# Mutating a nanobody against a DUF4279 domain-containing protein

The target is a DUF4279 domain-containing protein: MSAFRIYLRVVSQSLQPEEISKRLEAEPDKSTSIGSRRRPQSPPRSHATWIRHARPARGCARPEELEPLVVGWGRDLAGALGRLVGSGEAVVSLVIVQEIRDLDDPQQKDIFLGADLMSWMGEARASLDIDQYVYHECGGESEGDVP

The starting nanobody is: QVQLQESGGGLVQAGGSLRLSCAASERDVVIVKMGWFRQGPGKEREFAAAIYEDGELKYYADSVKGRFTISRDNDKNTVYLQMNSLKPDDTAVYYCAAKAEEIDTARNRPIYDDYWGQGTQVTVSS

Predicted starting complex, target first:
């Protein structure tokens, strides 16, 4: 079971997802469009969202195991993202979600971000958002678990 | 400003089920994640469940895993918590929470704000 997830999010008040994809020369896993409505009576969205996951072939226990997936998206993508941010056309975040299941394991509590990932994010002008979920039940009864 | 409105709380017997709903205001906002916290009598507020904007990433506290299911409408800032196999220990005020993104136009980067609902009471009798 993976204890670690990363996804890239791009948000724009001026660019539709199709234009974002064209500027990035990349496709999203999920997007929403400016002008779309939740229901006919709802106000139209003023923002586009563009989301791409870093999906490992196998589960990961450490955040640094996913760095090559992000860095492997390439510096052209990072540069394109950085230009969108610098022009004010979008904001960019890398979201990392971590589950910590063994509080006695210091490796699960460490956060290590390699220099290549940090350089990639700097070029993309991305913000980093780390969410941690800490599970406190130690070796106890997991009577509510479903198979 | 995001306003969160919970509904669906009530009184139920142990072993029963309830479905909570939380609607974010109709305002156009970008919600990064939504979730549920709960506070039982005399206890600290604790995390119960969260769902991210992609609709795929879901996380649960161990105390509710396997019994509670969080879900989100494809087109909405509305989240649901399906609560099955309820126990008296699940008695609590359940609060909806959302993490919203705002854009700092001066710095061209996101700002994140947390919002909380007023809470809805769930009471599970023996």
């Amino acid at each position: 079971m993976s204890a670690f997830r990363i996804y890239l999010r791009v948000v724009s008040q001026s660019l539709q997802p199709e234009e974002i994809s064209k500027r990035l020369e990349a496709e999203p896993d999920k997007s929403t469009s400016i002008g779309s409505r939740r229901r006919p009576q709802s106000p139209p969205r003023s923002h586009a969202t563009w989301i791409r996951h870093a999906r490992p072939a196998r589960g990961c226990a450490r955040p640094e195991e996913l760095e090559p997936l992000v860095v492997g998206w390439g510096r052209d993508l990072a540069g394109a993202l950085g230009r969108l941010v610098g022009s004010g056309e979008a904001v960019v975040s890398l979201v990392i979600v971590q589950e910590i299941r063994d509080l006695d394991d210091p490796q699960q509590k460490d956060i290590f971000l390699g220099a290549d990932l940090m350089s990639w994010m700097g070029e993309a002008r991305a913000s980093l958002d780390i969410d941690q979920y800490v599970y406190h039940e130690c070796g106890g009864e997991s009577e509510g678990d479903v198979p | 400003q995001v306003q969160l409105q919970e509904s669906g709380g009530g009184l139920v017997q142990a072993g029963g089920s309830l479905r909570l709903s939380c609607a974010a205001s109709e305002r156009d906002v970008v919600i990064v994640k939504m979730g549920w916290f709960r506070q039982g009598p005399g206890k600290e507020r604790e995390f119960a469940a969260a769902i991210y904007e992609d609709g795929e990433l879901k996380y649960y506290a161990d105390s509710v895993k396997g019994r509670f299911t969080i879900s989100r409408d494809n087109d909405k800032n509305t989240v649901y918590l399906q609560m099955n196999s309820l126990k008296p220990d699940d008695t609590a005020v359940y609060y909806c929470a959302a993490k919203a993104e705002e854009i700092d136009t001066a710095r061209n980067r996101p700002i994140y704000d947390d919002y909380w609902g007023q809470g809805t009471q769930v009471t599970v009798s023996s």

All structures and outcomes here are computational predictions, judged at the binding interface, rather than measurements.

## Trial 1: D28H+Y59D

Problem: What do D28H in CDR1 and Y59D in CDR2 (numbering sequentially along each chain) do to the starting design?

Solution: Predicted affinity decreases sharply. Originally, binder D28 hydrogen-bonds to target S46 and rests against R45, while binder Y59 covers target V97, E99 and Y133. The mutant cannot be placed reliably, so its contacts are unknown.

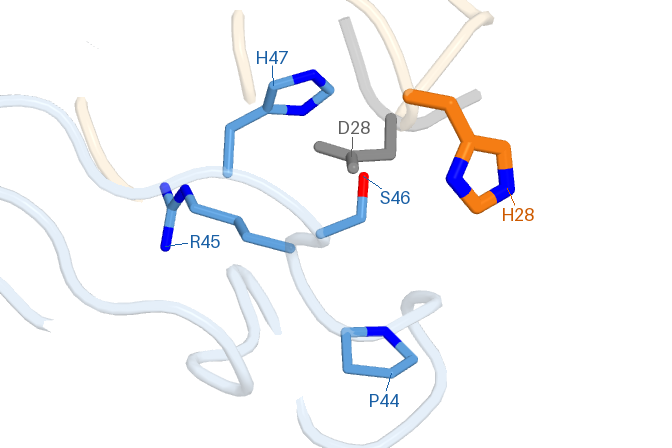
D28H overlaid on the earlier pose near target R45 and S46, with the old side chain gray, the new one orange and target residues blue. Throughout, dashed lines are the polar contacts of just the one model drawn; a bond that most other predictions lack is treated as absent in the text.

## Trial 2: Y52W+K99G

Problem: What if Y52W enlarges a CDR2 ring while K99G removes a CDR3 side chain?

Solution: This is a far poorer predicted binder, with no dependable pose. The mutations remove the binder Y52 hydroxyl, which hydrogen-bonds to target D131 and Y133, and binder K99's salt bridges to target D129 and D131. Either loss could be responsible.

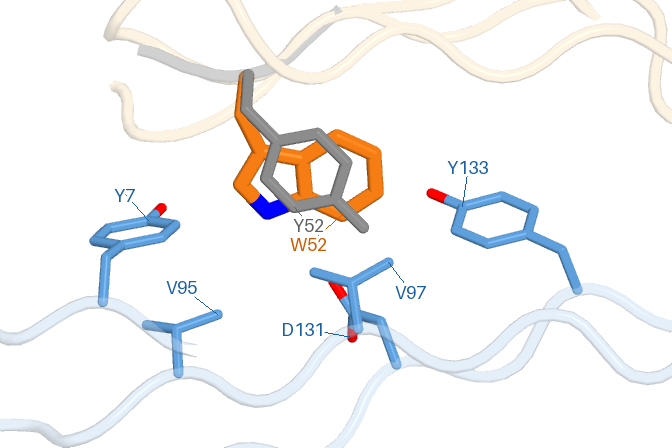
Y52W overlaid on the earlier pose near target Y7, V97, D131 and Y133.

## Trial 3: V29D+Y112D

Problem: How do two new acids, V29D in CDR1 and Y112D in CDR3, fare?

Solution: Predicted affinity decreases. Binder V29 only grazes target R38, and D29 finds no steady partner. Binder Y112 hydrogen-bonds to target S93, whereas D112 sits near target D129. Repulsion between these acids is plausible, though neither mutation is tested alone.

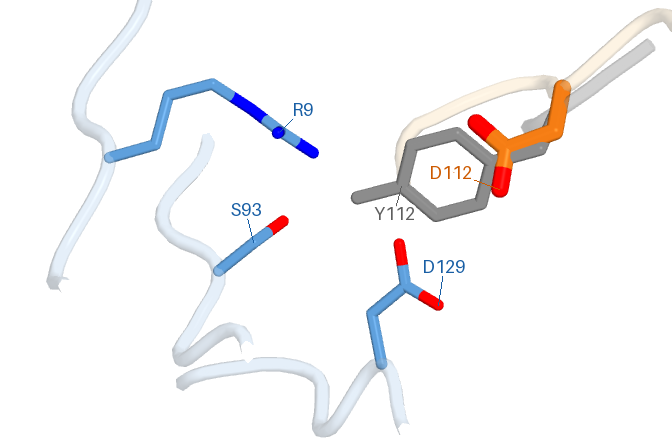
Y112D beside target R9, S93 and D129.

## Trial 4: Y59D

Problem: What does Y59D do by itself?

Solution: It is expected to be a much weaker binder, and its position on the target is uncertain. Aspartate removes the ring lying against target V97 and Y133 and may repel target E99. This could account for trial 1, leaving the effect of D28H unknown.

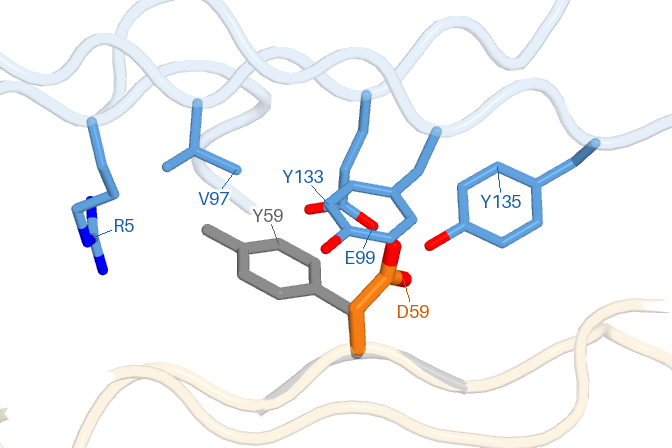
Y59D overlaid on the earlier pose near target V97, E99 and Y133.

## Trial 5: V30K+Y59H

Problem: What happens when V30K in CDR1 accompanies Y59H?

Solution: Predicted affinity decreases steeply, and no reliable pose emerges. Lysine puts a long, charged chain where binder V30 nestles against target H47 and T49. Histidine offers target V97 and Y133 a smaller, more polar ring. Either could disturb the fit.

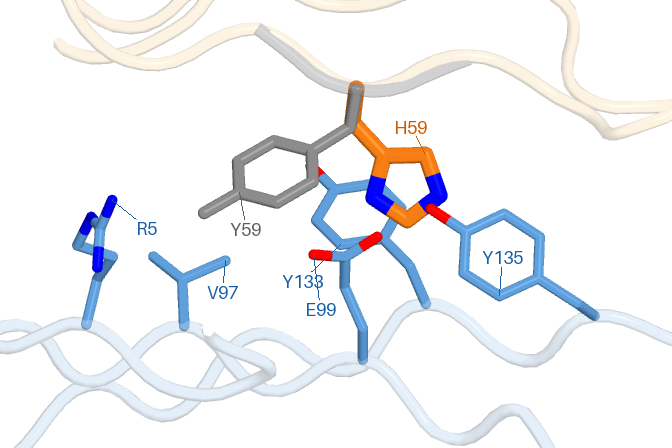
Y59H overlaid on the earlier pose near target V97, E99 and Y133.

## Trial 6: Y59N

Problem: How does the neutral amide of Y59N compare with tyrosine?

Solution: It makes a poorer predicted binder. Binder N59 still touches target Y133 but loses V97 and E99, and a new salt bridge from binder D62 to target R101 does not compensate. The setback is milder than with Y59D, suggesting that negative charge adds to the cost of lost packing.

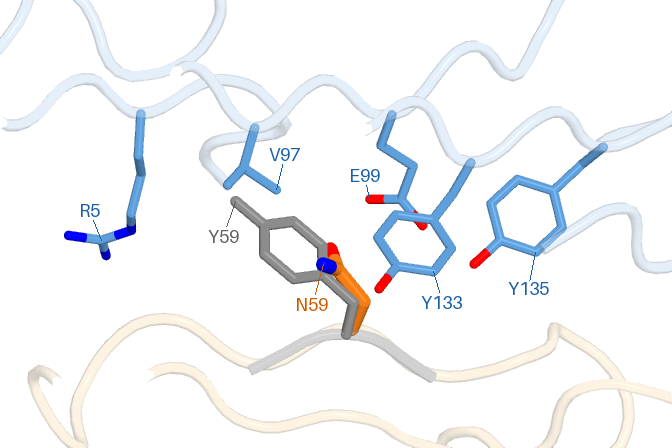
Y59N beside target V97, E99 and Y133.

## Trial 7: Y59W

Problem: What does the larger aromatic ring of Y59W bring?

Solution: Predicted affinity decreases greatly, leaving no trustworthy pose. Aromatic character alone seems insufficient: the surface formed by target V97, E99 and Y133 probably suits tyrosine's particular shape.

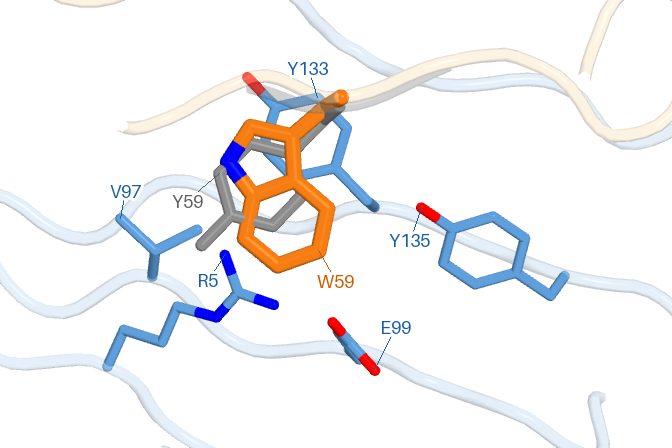
Y59W beside target V97, E99 and Y133.

## Trial 8: Y59G+I103V

Problem: What follows from shortening two side chains, with Y59G in CDR2 and I103V in CDR3?

Solution: The variant is a much poorer predicted binder whose placement is unresolved. Valine trims binder I103, which lies against target Q13 and V91, and glycine removes the Y59 ring entirely. Earlier trials make Y59G the likelier cause, but I103V is not isolated.

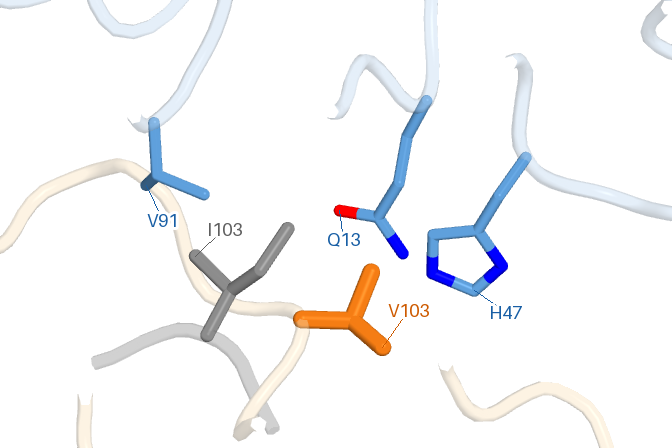
I103V overlaid on the earlier pose near target Q13, H47 and V91.

## Trial 9: E53D+Y59D

Problem: How does CDR2 respond to E53D together with Y59D?

Solution: Predicted affinity decreases sharply, again without a credible pose. Binder E53 forms a salt bridge with target R9, hydrogen-bonds to Y7 and touches I51. A shorter acid might not reach them, but Y59D alone already produces a large drop.

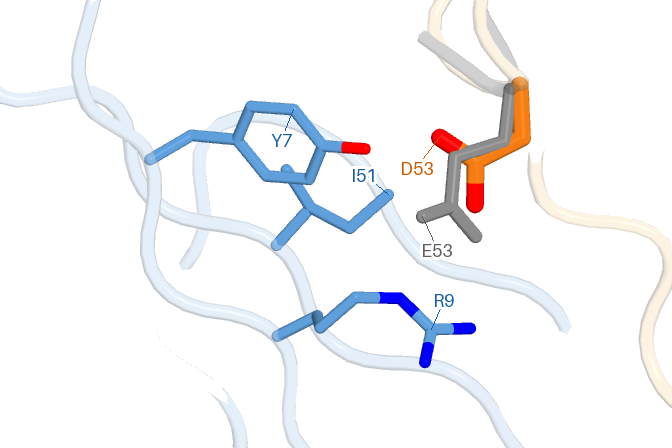
E53D overlaid on the earlier pose near target Y7, R9 and I51.

## Trial 10: V32I

Problem: What does one extra carbon in CDR1, through V32I, do?

Solution: Predicted affinity is essentially unchanged. Binder V32 just brushes target Y7 and R9, while I32 settles against R9. Elsewhere, binder E26 loses its hydrogen bond to target S42, perhaps offsetting the gain. The starting design remains the current lead.

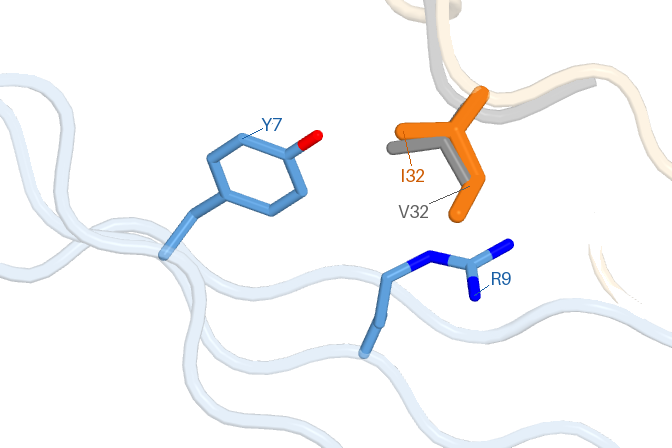
V32I beside target Y7 and R9.

## Trial 11: E53I+E56Y

Problem: What if E53I and E56Y replace two CDR2 acids with uncharged residues?

Solution: A much weaker binder is expected. The salt bridges from binder E53 to target R9 and binder E56 to target R55 disappear. The pose shifts, leaving binder I53 and Y56 only skimming target K30 and G144, respectively, and CDR1 loses hydrogen bonds to target S42 and S46. One or both acids may help orient the nanobody.

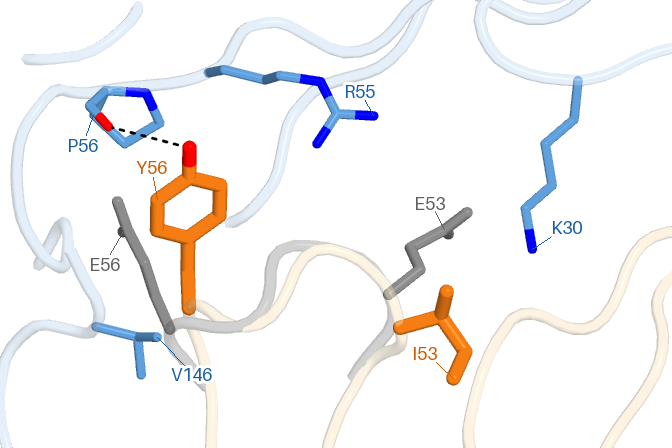
E53I+E56Y near target K30, R55, P56 and V146, with the old binder overlaid on the new pose.

## Trial 12: V32T+T105R

Problem: What comes of pairing V32T in CDR1 with T105R in CDR3?

Solution: Predicted affinity increases, and this variant becomes the current lead. Binder T32 rests against target R9, while binder R105, like the threonine before it, has no steady partner. Binder Y112 gains a hydrogen bond to target R9 and contact with D129, and binder E26 gains a salt bridge to target R38. Binder D28 and E56 lose their links to target R45 and R55, respectively.

Because V32I also reaches target R9 without benefit, that packing alone is an unlikely explanation. The rearranged polar contacts may matter, but neither mutation can be credited separately.

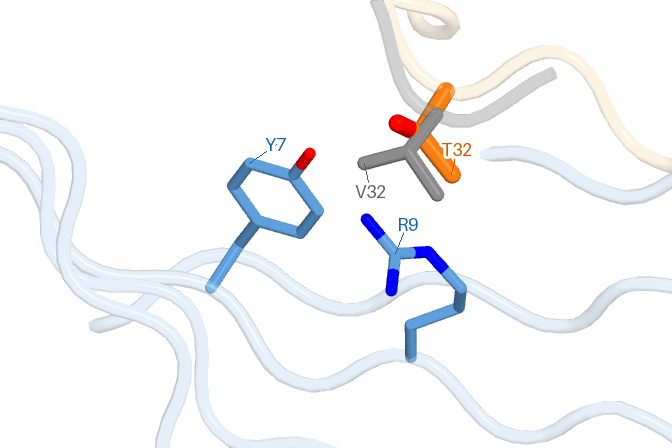
V32T beside target Y7 and R9.

## Trial 13: Y52N

Problem: With V32T+T105R carried forward, what does Y52N do in CDR2?

Solution: It gives a far poorer predicted binder with no convincing pose. In the current lead, binder Y52 lies against target Y7, V97, D131 and Y133 and hydrogen-bonds to the last two. Asparagine probably lacks the reach and surface to do both jobs.

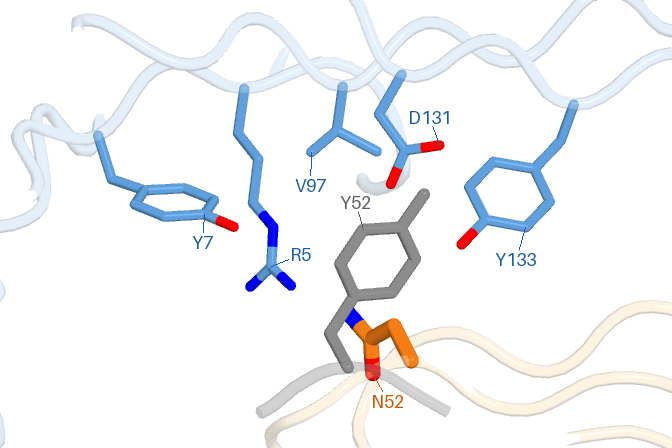
Y52N beside target Y7, V97, D131 and Y133.

## Trial 14: N108F

Problem: How does the current lead respond to N108F in CDR3?

Solution: Predicted affinity decreases greatly. Binder N108 hydrogen-bonds to the backbone of target V85, which a phenyl ring cannot do, and binder F108 instead leans on target G88. Hydrogen bonds from binder K33 to target Y133 and binder Y112 to target S93 also vanish. Added packing, including on target I51 and V11, apparently cannot replace them.

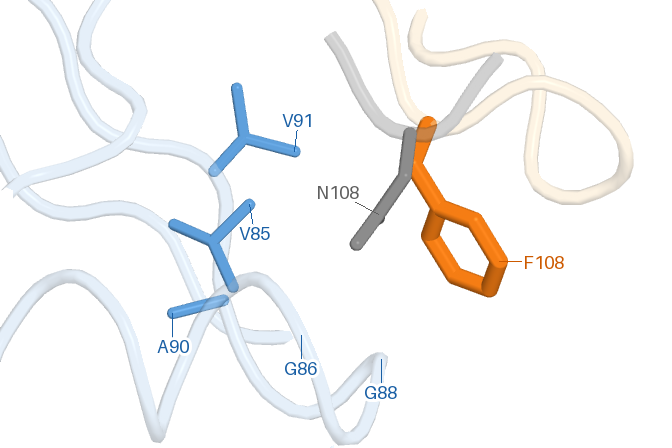
N108F beside target V85, G86 and G88.

## Trial 15: E101L

Problem: What happens when E101L exchanges a CDR3 acid for a hydrophobic residue?

Solution: The variant is expected to be a stronger binder and becomes the current lead. Binder E101 forms a salt bridge with target R9, whereas L101 lies against both R9 and V11 of the target. Leucine may suit the nonpolar patch made by valine and arginine's carbon chain, and it is easier to bury than a charge. The gain comes despite lost polar contacts, including binder K99's salt bridge to target D129.

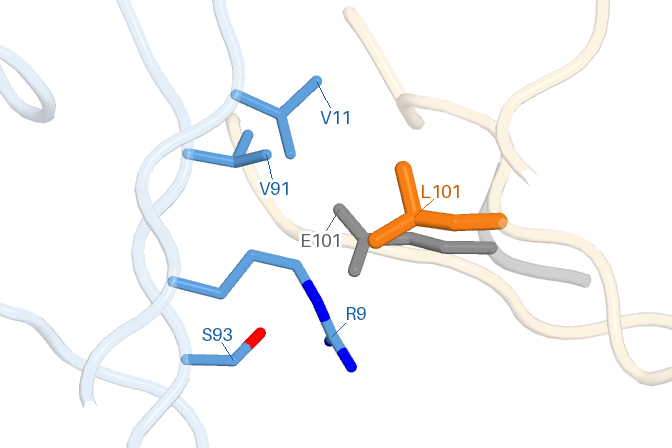
E101L beside target R9, V11, V91 and S93.

## The design with V32T+T105R+E101L

The best design overall, a far better predicted binder than the start, is: QVQLQESGGGLVQAGGSLRLSCAASERDVVITKMGWFRQGPGKEREFAAAIYEDGELKYYADSVKGRFTISRDNDKNTVYLQMNSLKPDDTAVYYCAAKALEIDRARNRPIYDDYWGQGTQVTVSS

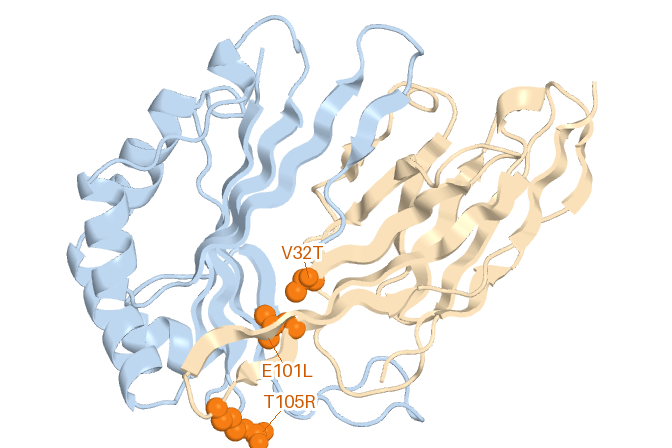
The whole complex, with the target pale blue, the binder pale orange and the V32T+T105R+E101L side chains as orange spheres.

## What this target wants from a binder

The predictions favor tyrosines at binder positions 52 and 59, against target V97 and Y133, and a hydrogen-bonding asparagine at binder position 108, by the backbone of target V85. At binder position 101, leucine is preferred to glutamate beside target R9 and V11.

Evidence from paired mutations is less direct. It favors binder T32 and R105 together, with R105 hydrogen-bonding to target Q13 in the final model. It also supports keeping binder E53 and Y112 as polar partners for target R9.

The predictions argue against replacing either CDR2 tyrosine, putting phenylalanine at binder position 108, removing binder E53 and E56 together and, more tentatively, placing an acid beside target D129.